Edits to a minibinder against an actinomycete acetyltransferase

The target is a predicted acetyltransferase from Actinomycetes, or possibly one domain of it.

Target sequence: MAGGITLRLADTSMRPVVERLGQLERHYLSQFTGDQPGPDGLFDFPRLSRFFTDADHHAFLIHSDGRLAGFCLVRPFDDGASFIHAFFVVRALRRHGVGLAAATELLRSRRGRWVIAFMEQNAPAARFWRQVATEVVGDTWTEELQRAPDNGHAFTLLHVDVDRFERDPS

Starting binder: MSGEEWRRRERRKKLYRFVSALLEEVKASPDGSEEKIRILEEILEKLEDEEITFEEMEEIADELEEKVGVKLPVGFFGL

Folding the sequences together gives this model.
Amino acid sequence: MAGGITLRLADTSMRPVVERLGQLERHYLSQFTGDQPGPDGLFDFPRLSRFFTDADHHAFLIHSDGRLAGFCLVRPFDDGASFIHAFFVVRALRRHGVGLAAATELLRSRRGRWVIAFMEQNAPAARFWRQVATEVVGDTWTEELQRAPDNGHAFTLLHVDVDRFERDPS
Amino acid sequence: MSGEEWRRRERRKKLYRFVSALLEEVKASPDGSEEKIRILEEILEKLEDEEITFEEMEEIADELEEKVGVKLPVGFFGL
């Protein structure tokens, strides 16, 4: 069972921590994307700076029992839903339910529509996000395949509407 | 080559491949618009410039959405 999970909003002073954890996430994802680090050793992480400048972009640090466990990034999707731009739990904690607890807490922290994306070839993520969606909203979530014209792997999008039937006492 | 220059060139390649594939899809579509084809061909011409800037590529992304109705997929440029 996962212990005390907290999602702590990361301000600008915590940006270097998010950047370093982001490099770990990018390395993990590179097995599916084929992306390589540049000559400075860094993987590209587009849009990261906006999570520290834009009012509608939020970075969180994930802690488990007071210890740093990972991070996540949330921003608007093009239709106004909340979009999970990144979600990462350090490898040492993956088998302890930290990811499931953190992700369900994140979704439950904001009523409304969410979009979650993953590549199906990332089988652990594909199983994880469907489990998270089911945990939070039962069988009411839907999925669609977002195809890209022959330039890489397709993404599956999950559409999760948190508390759509709980509009009283809003 | 610097890290930033390398990343810029990698993004250009990805965007070029995407727009090139999109153009072929639009040409093959029964509802393909001649206006959209022209716009995509002009965008590919801009992307042939290997010195294209990050800002110019962002402008291309906006143009795709505004004039062609296509938003870059989630995870483009590597999630």

All structures and effects on binding described here are computed by a model, and none is measured.

The first mutant changes V to I at position 74 and L to F at position 79, in the binder's C-terminal loop. In the parent, meaning the best design so far, V74 lies against target F83, A117 and F155, and L79 against F155. The pair is expected to reduce affinity. Both larger side chains find additional hydrophobic partners, so their packing does not explain the result. Binder K14 does lose its salt bridge to target D35, which may contribute.

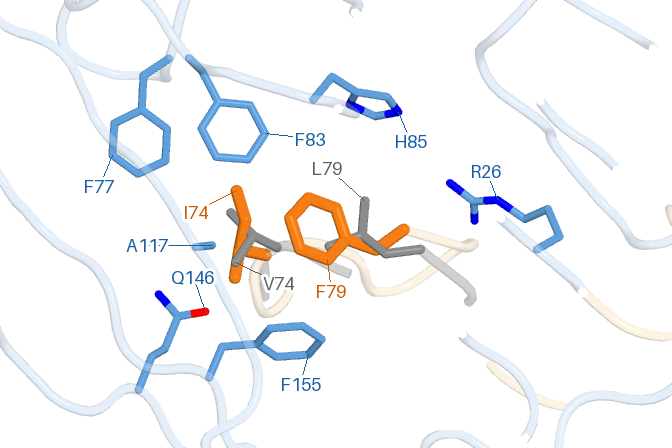
V to I at position 74 and L to F at position 79 near target F83 and F155, with old side chains gray, new ones orange and target residues blue. These views use one predicted model apiece and draw its polar contacts as dashes; the text follows the consensus of the predictions, so the two can differ.

The next mutant changes R to E at position 11, L to Y at 22, E to D at 25 and F to I at 76. On the binder's first helix, R11 pairs with target D44, E25 rests on target P149 and L22 grazes it; loop residue F76 has no stable partner. A far weaker binder is expected. E11 now puts a negative charge beside D44, and binder L79 loses its contacts. Repulsion in place of a salt bridge is a likely cause, though it is not tested alone.

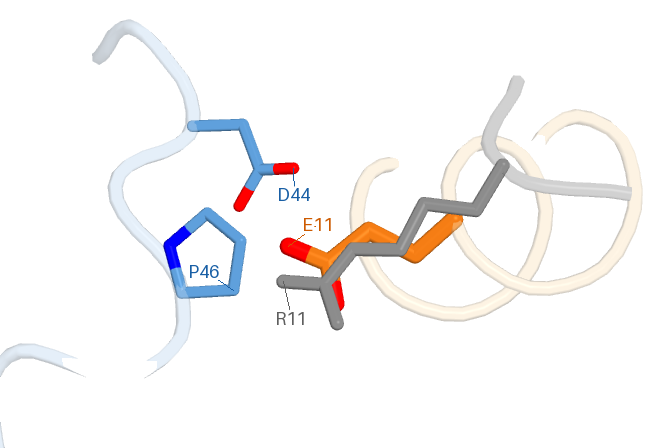
R to E at position 11, beside target D44 and P46.

Another mutant combines R to L at position 7, F to D at 18, E to G at 25 and K to G at 71. The parent's R7 pairs with target D40, F18 and E25 meet target P149, and K71 meets target D78. It underperforms badly in silico, and the model cannot place it reliably. A charge at a packing position and a flexible glycine within a helix are both plausible liabilities.

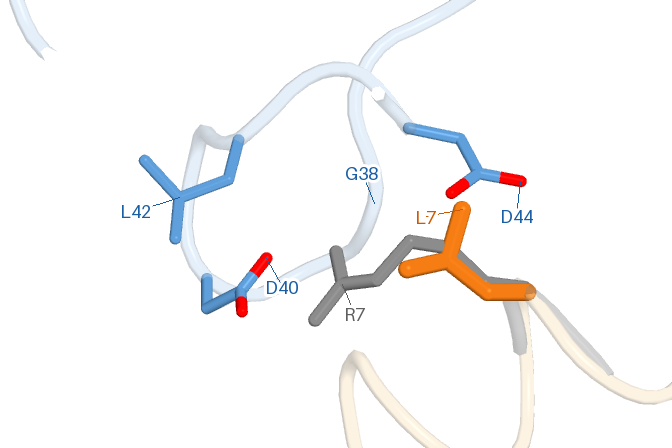
R to L at position 7, laid onto the parent's pose near target D40, L42 and D44.

L to F at position 22 comes with L to M at position 79. Binder L22 skims target P149, while L79 touches target F155 and hydrogen-bonds through its backbone to target R26. Predicted binding is essentially unchanged, and the parent stays. F22 sits more fully on P149 and M79 keeps the leucine's contacts, suggesting that both sites tolerate hydrophobic exchanges.

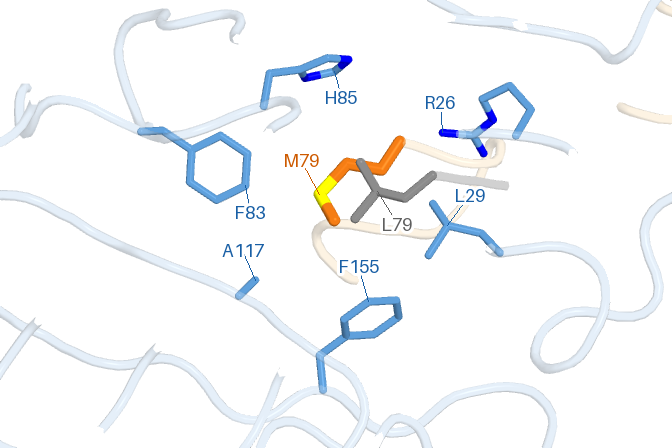
L to M at position 79, near target R26 and F155.

A to I at position 21 and L to A at position 79 enlarge a residue facing target P149 and D150 and shrink the one at target R26 and F155. This mutant matches the parent in silico. I21 keeps the same neighbors, and A79 still reaches F155 but loses the bond to R26, which therefore seems dispensable.

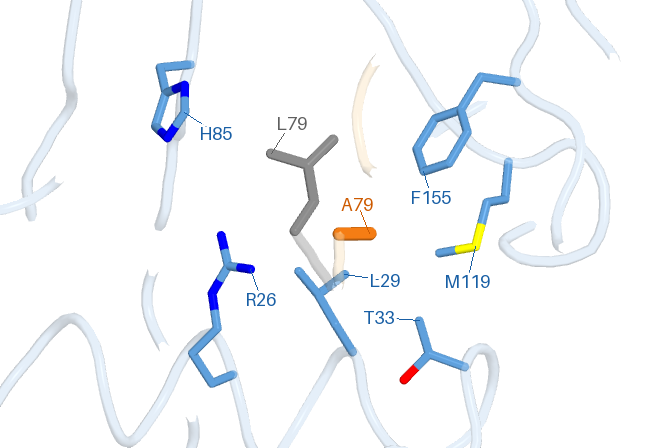
L to A at position 79, with target R26, H85 and F155.

The next edits are M to W at position 1, W to E at 6, R to N at 17 and V to Y at 74. Binder W6 covers target G38 and P39, V74 sits against target F83, A117 and F155, and M1 and R17 make only glancing contact. Together they are predicted to diminish binding sharply. No dependable pose emerges, so loss of the tryptophan's flat surface and crowding by tyrosine remain conjectures.

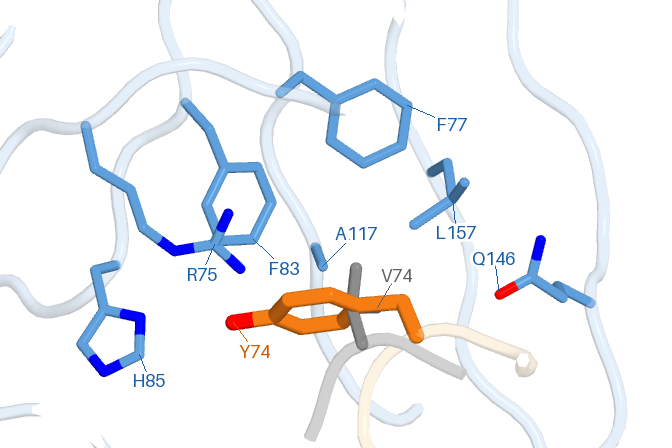
V to Y at position 74, among target F77, F83 and A117.

W to R at position 6 is joined by F to A at 18, A to I at 21 and E to D at 25. W6 lies over target G38 and P39, and the other three binder residues contact target P149. The set is expected to reduce affinity greatly, and its placement is uncertain. Since I21 is tolerated in an earlier mutant, suspicion falls on the two lost aromatic rings, although the shortened acid cannot be excluded.

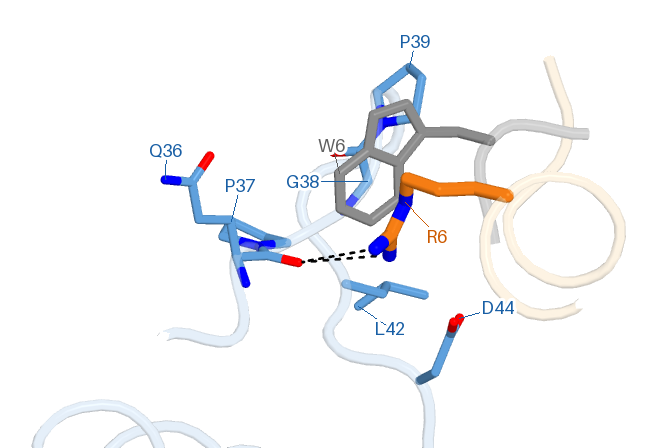
W to R at position 6, beside target G38 and P39.

A further mutant changes S to D at position 2, W to Y at 6, R to N at 17 and M to I at 57. Of the old residues, only W6 has substantial contact, with target G38 and P39. Affinity is expected to stay about level, and the edits are not kept. Y6 covers the same residues, so another flat ring can apparently do the tryptophan's work.

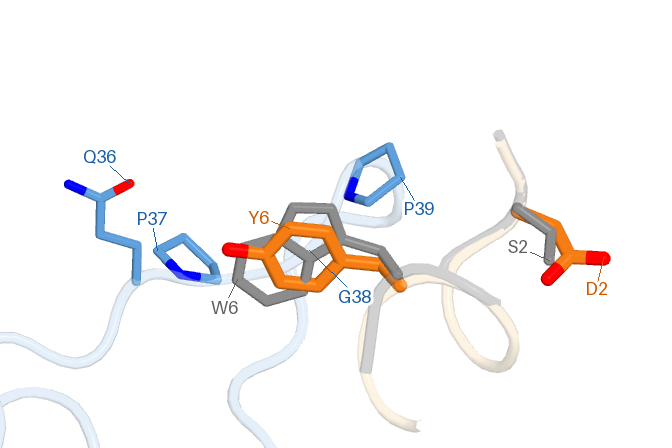
W to Y at position 6 and S to D at position 2, along target Q36 to P39.

Next come E to Q at position 10, V to D at 70, F to Y at 76 and L to F at 79. Only L79 steadily engages the target, at R26 and F155. The mutant outperforms the parent in silico and replaces it, carrying all four edits forward. The binder shifts: Y76 settles on target A117, and D62 on the third helix forms a salt bridge with target R50. Binder V74 releases target Q146 and F155, D70 and F79 make only light contact, and Q10 makes none. The tyrosine contact and new ion pair may underlie the gain, but no edit is isolated.

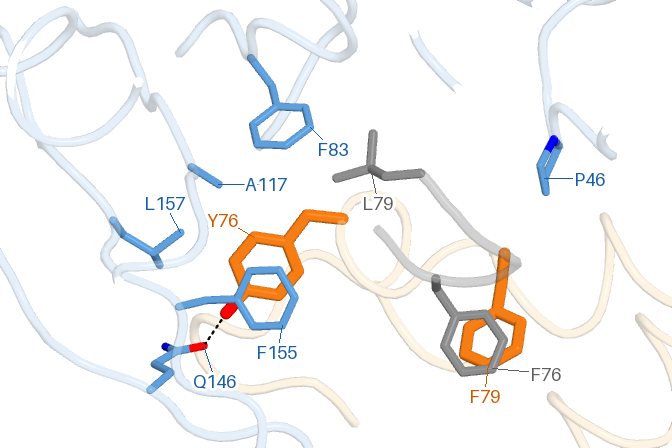
L to F at position 79 and F to Y at position 76, with the old binder laid onto the new pose near target P46, A117 and F155.

This parent then receives E to D at position 4, A to R at 21, Y to R at 76 and F to G at 79. Its Y76 contacts target A117 and its A21 target P149 and D150, while E4 and F79 only brush the surface. The result is expected to be a weaker binder. R76 leaves A117 for a salt bridge with the target's E25 and contacts with target F83 and H85, while D4 and G79 lack partners. The new ion pair may not repay the loss of aromatic packing.

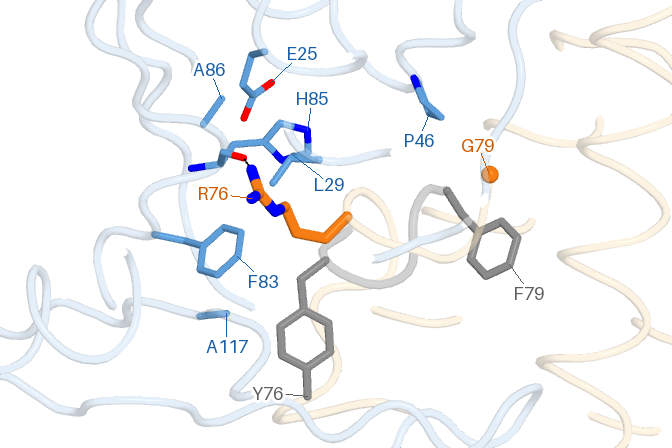
Y to R at position 76 and F to G at position 79, with target E25, F83, H85 and A117.

Another mutant makes R to D at position 7, E to K at 58, L to S at 72 and Y to M at 76. In that order, the old residues pair with target D40, bond to the backbone of target R47, graze target Q146 and rest on target A117. These edits are predicted to diminish binding severely, leaving no trustworthy pose. The charge reversals could be responsible, since they would bring an acid toward target D40 and D44 and a base toward R47.

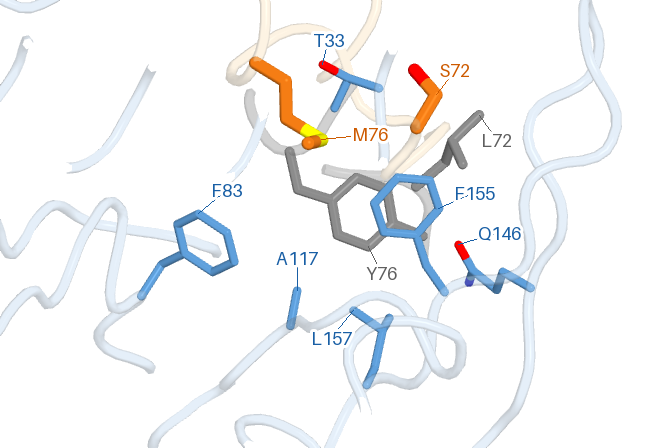
Y to M at position 76 and L to S at position 72, laid onto the parent's pose near target A117 and Q146.

F to L at position 18 and L to F at position 22 move a ring one turn along the helix. Binder F18 touches target P149 and D150, and L22 just reaches P149. The mutant performs on a par with the parent in silico and is set aside. Both new residues lie against P149, so contact gained at one site may offset contact lost at the other.

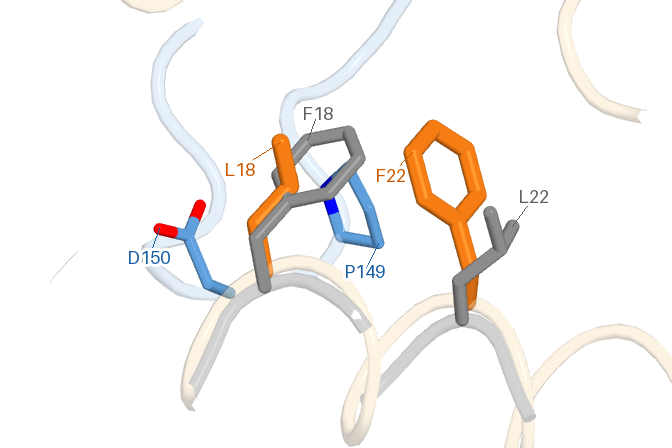
F to L at position 18 and L to F at position 22, facing target P149 and D150.

W to Y at position 6 now accompanies Y to E at position 76. The parent's W6 spans target Q36 to P39, and its Y76 meets target A117. The pair is expected to reduce affinity. Y6 keeps most of the old footprint, whereas E76 leaves A117 and lies near the like charge of target D150. Given the earlier tolerance of Y6, the glutamate is the likelier cause.

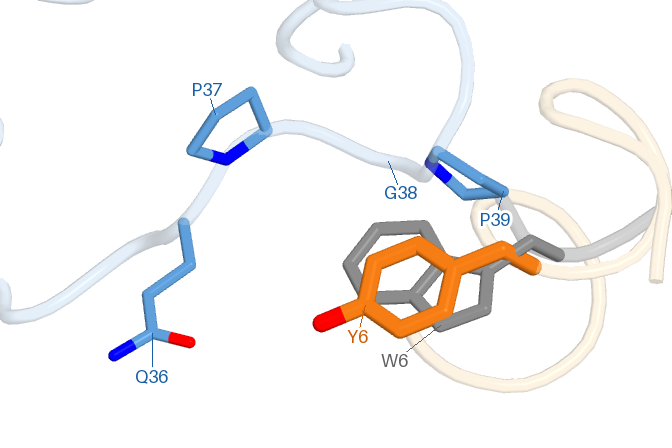
W to Y at position 6, over target P37, G38 and P39.

The same two edits recur with F to V at position 18 and P to V at position 73. Binder F18 contacts target P149 and D150, and P73 nestles among target F77, F83 and L157. This mutant also underperforms in silico. Neither V73 nor E76 holds a steady contact, V18 retains only D150, and binder K14 parts from target D35. Lost hydrophobic packing in the loop is a reasonable explanation.

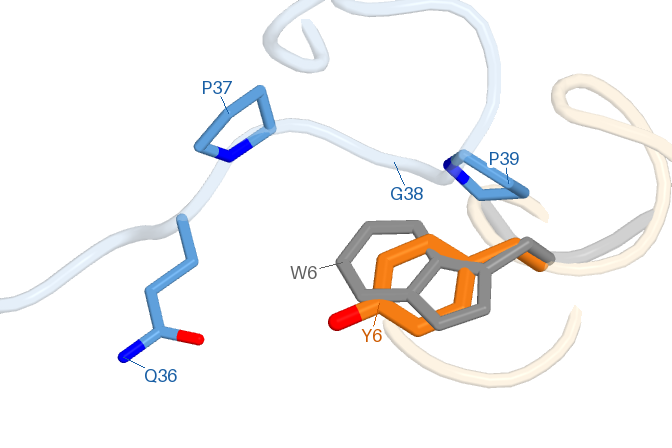
W to Y at position 6, alongside target Q36 to P39.

R to M at position 7 is paired with V to I at position 74. Binder R7 makes a salt bridge to target D40, bonds to the backbone of target L42 and touches target D44; V74 has no steady partner in this parent. The edits are predicted to boost binding, and both pass into the new parent. M7 lies against target F43 and D44, while I74 only skims target R75. Nonpolar packing may be worth more here than a salt bridge that competes with water, though the two edits are not separated.

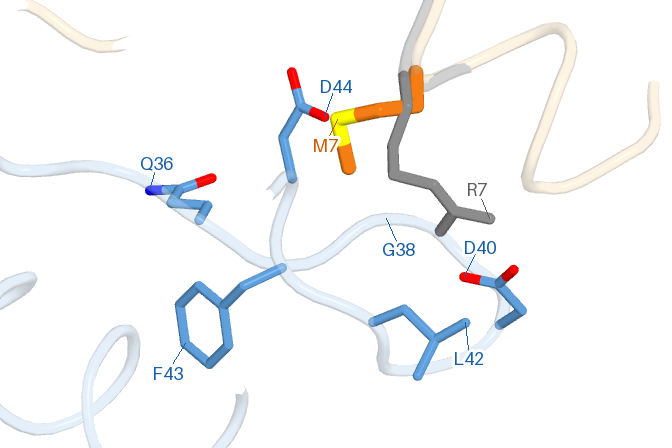
R to M at position 7, near target D40, F43 and D44.

The following mutant changes L to M at position 22, D to N at 62, K to Q at 71 and Y to F at 76. In the current parent, Y76 fits against target A117, F118, M119 and F155 and hydrogen-bonds to the M119 backbone. Binder D62 pairs with target R47 and R50, L22 meets target P149, and K71 is peripheral. The mutant is expected to be a weaker binder. F76 keeps the packing but lacks the hydroxyl for that bond, and neutral N62 retains just a hydrogen bond to R47. Either polar loss could account for the decline.

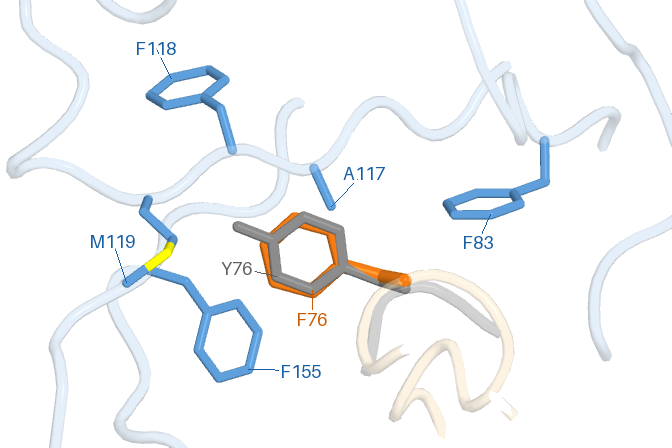
Y to F at position 76, against target A117, F118, M119 and F155.

Another combination is F to V at position 18, E to D at 25, P to V at 73 and G to D at 78. Binder F18 and E25 rest on target P149, P73 on target F77, F83 and L157, and G78 lightly meets target R26 and P46. It underperforms by a wide margin in silico. In a shifted pose, D78 pairs with target R47 and R75, but V18 and V73 disengage and binder Y76 leaves target A117. New salt bridges apparently cannot replace that packing.

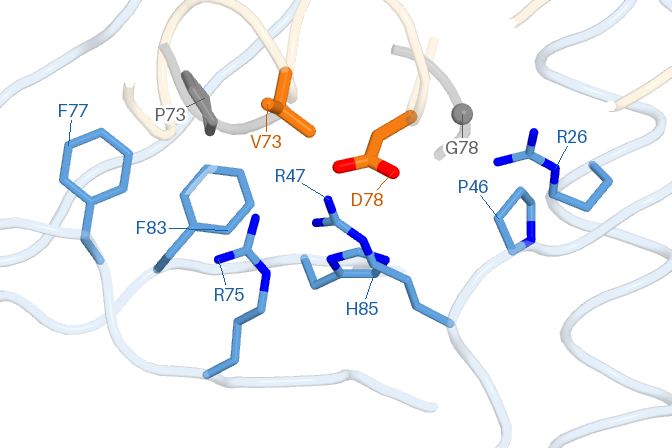
G to D at position 78 and P to V at position 73, with target R47, R75, F77 and F83.

The best design overall carries M7, Q10, D70, I74, Y76 and F79. It is expected to be a far stronger binder than the starting design, and its interface is modelled with confidence.

Final binder: MSGEEWMRRQRRKKLYRFVSALLEEVKASPDGSEEKIRILEEILEKLEDEEITFEEMEEIADELEEKVGDKLPIGYFGF

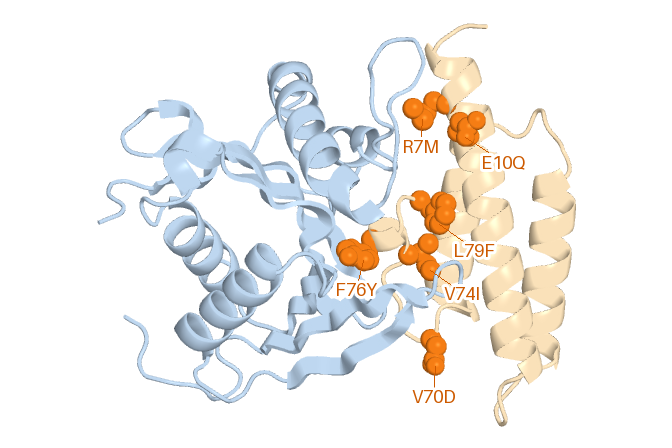
The whole final complex, with the target pale blue, the binder pale orange and side chains that differ from the start as orange spheres.

The predictions favor a first helix that offers an aromatic ring at position 6 to target G38 and P39, methionine at 7 to target F43, and hydrophobic residues at 18 and 22 to target P149. In the binder's loop, they favor proline at 73 against target F77, F83 and L157, and tyrosine at 76, which both packs near target A117 and bonds to the backbone of target M119. Complementary charges surround these contacts: binder R11 and K14 face target D44 and D35, while binder D62 and E65 face target R47, R50 and R75. Position 79 appears permissive.

Because the edits come in groups, these preferences are inferences. The predictions argue against acids at binder positions 7 and 11, charged replacements at 6 and 76, small side chains at 18, and any exchange of the loop's hydrophobic packing for extra salt bridges.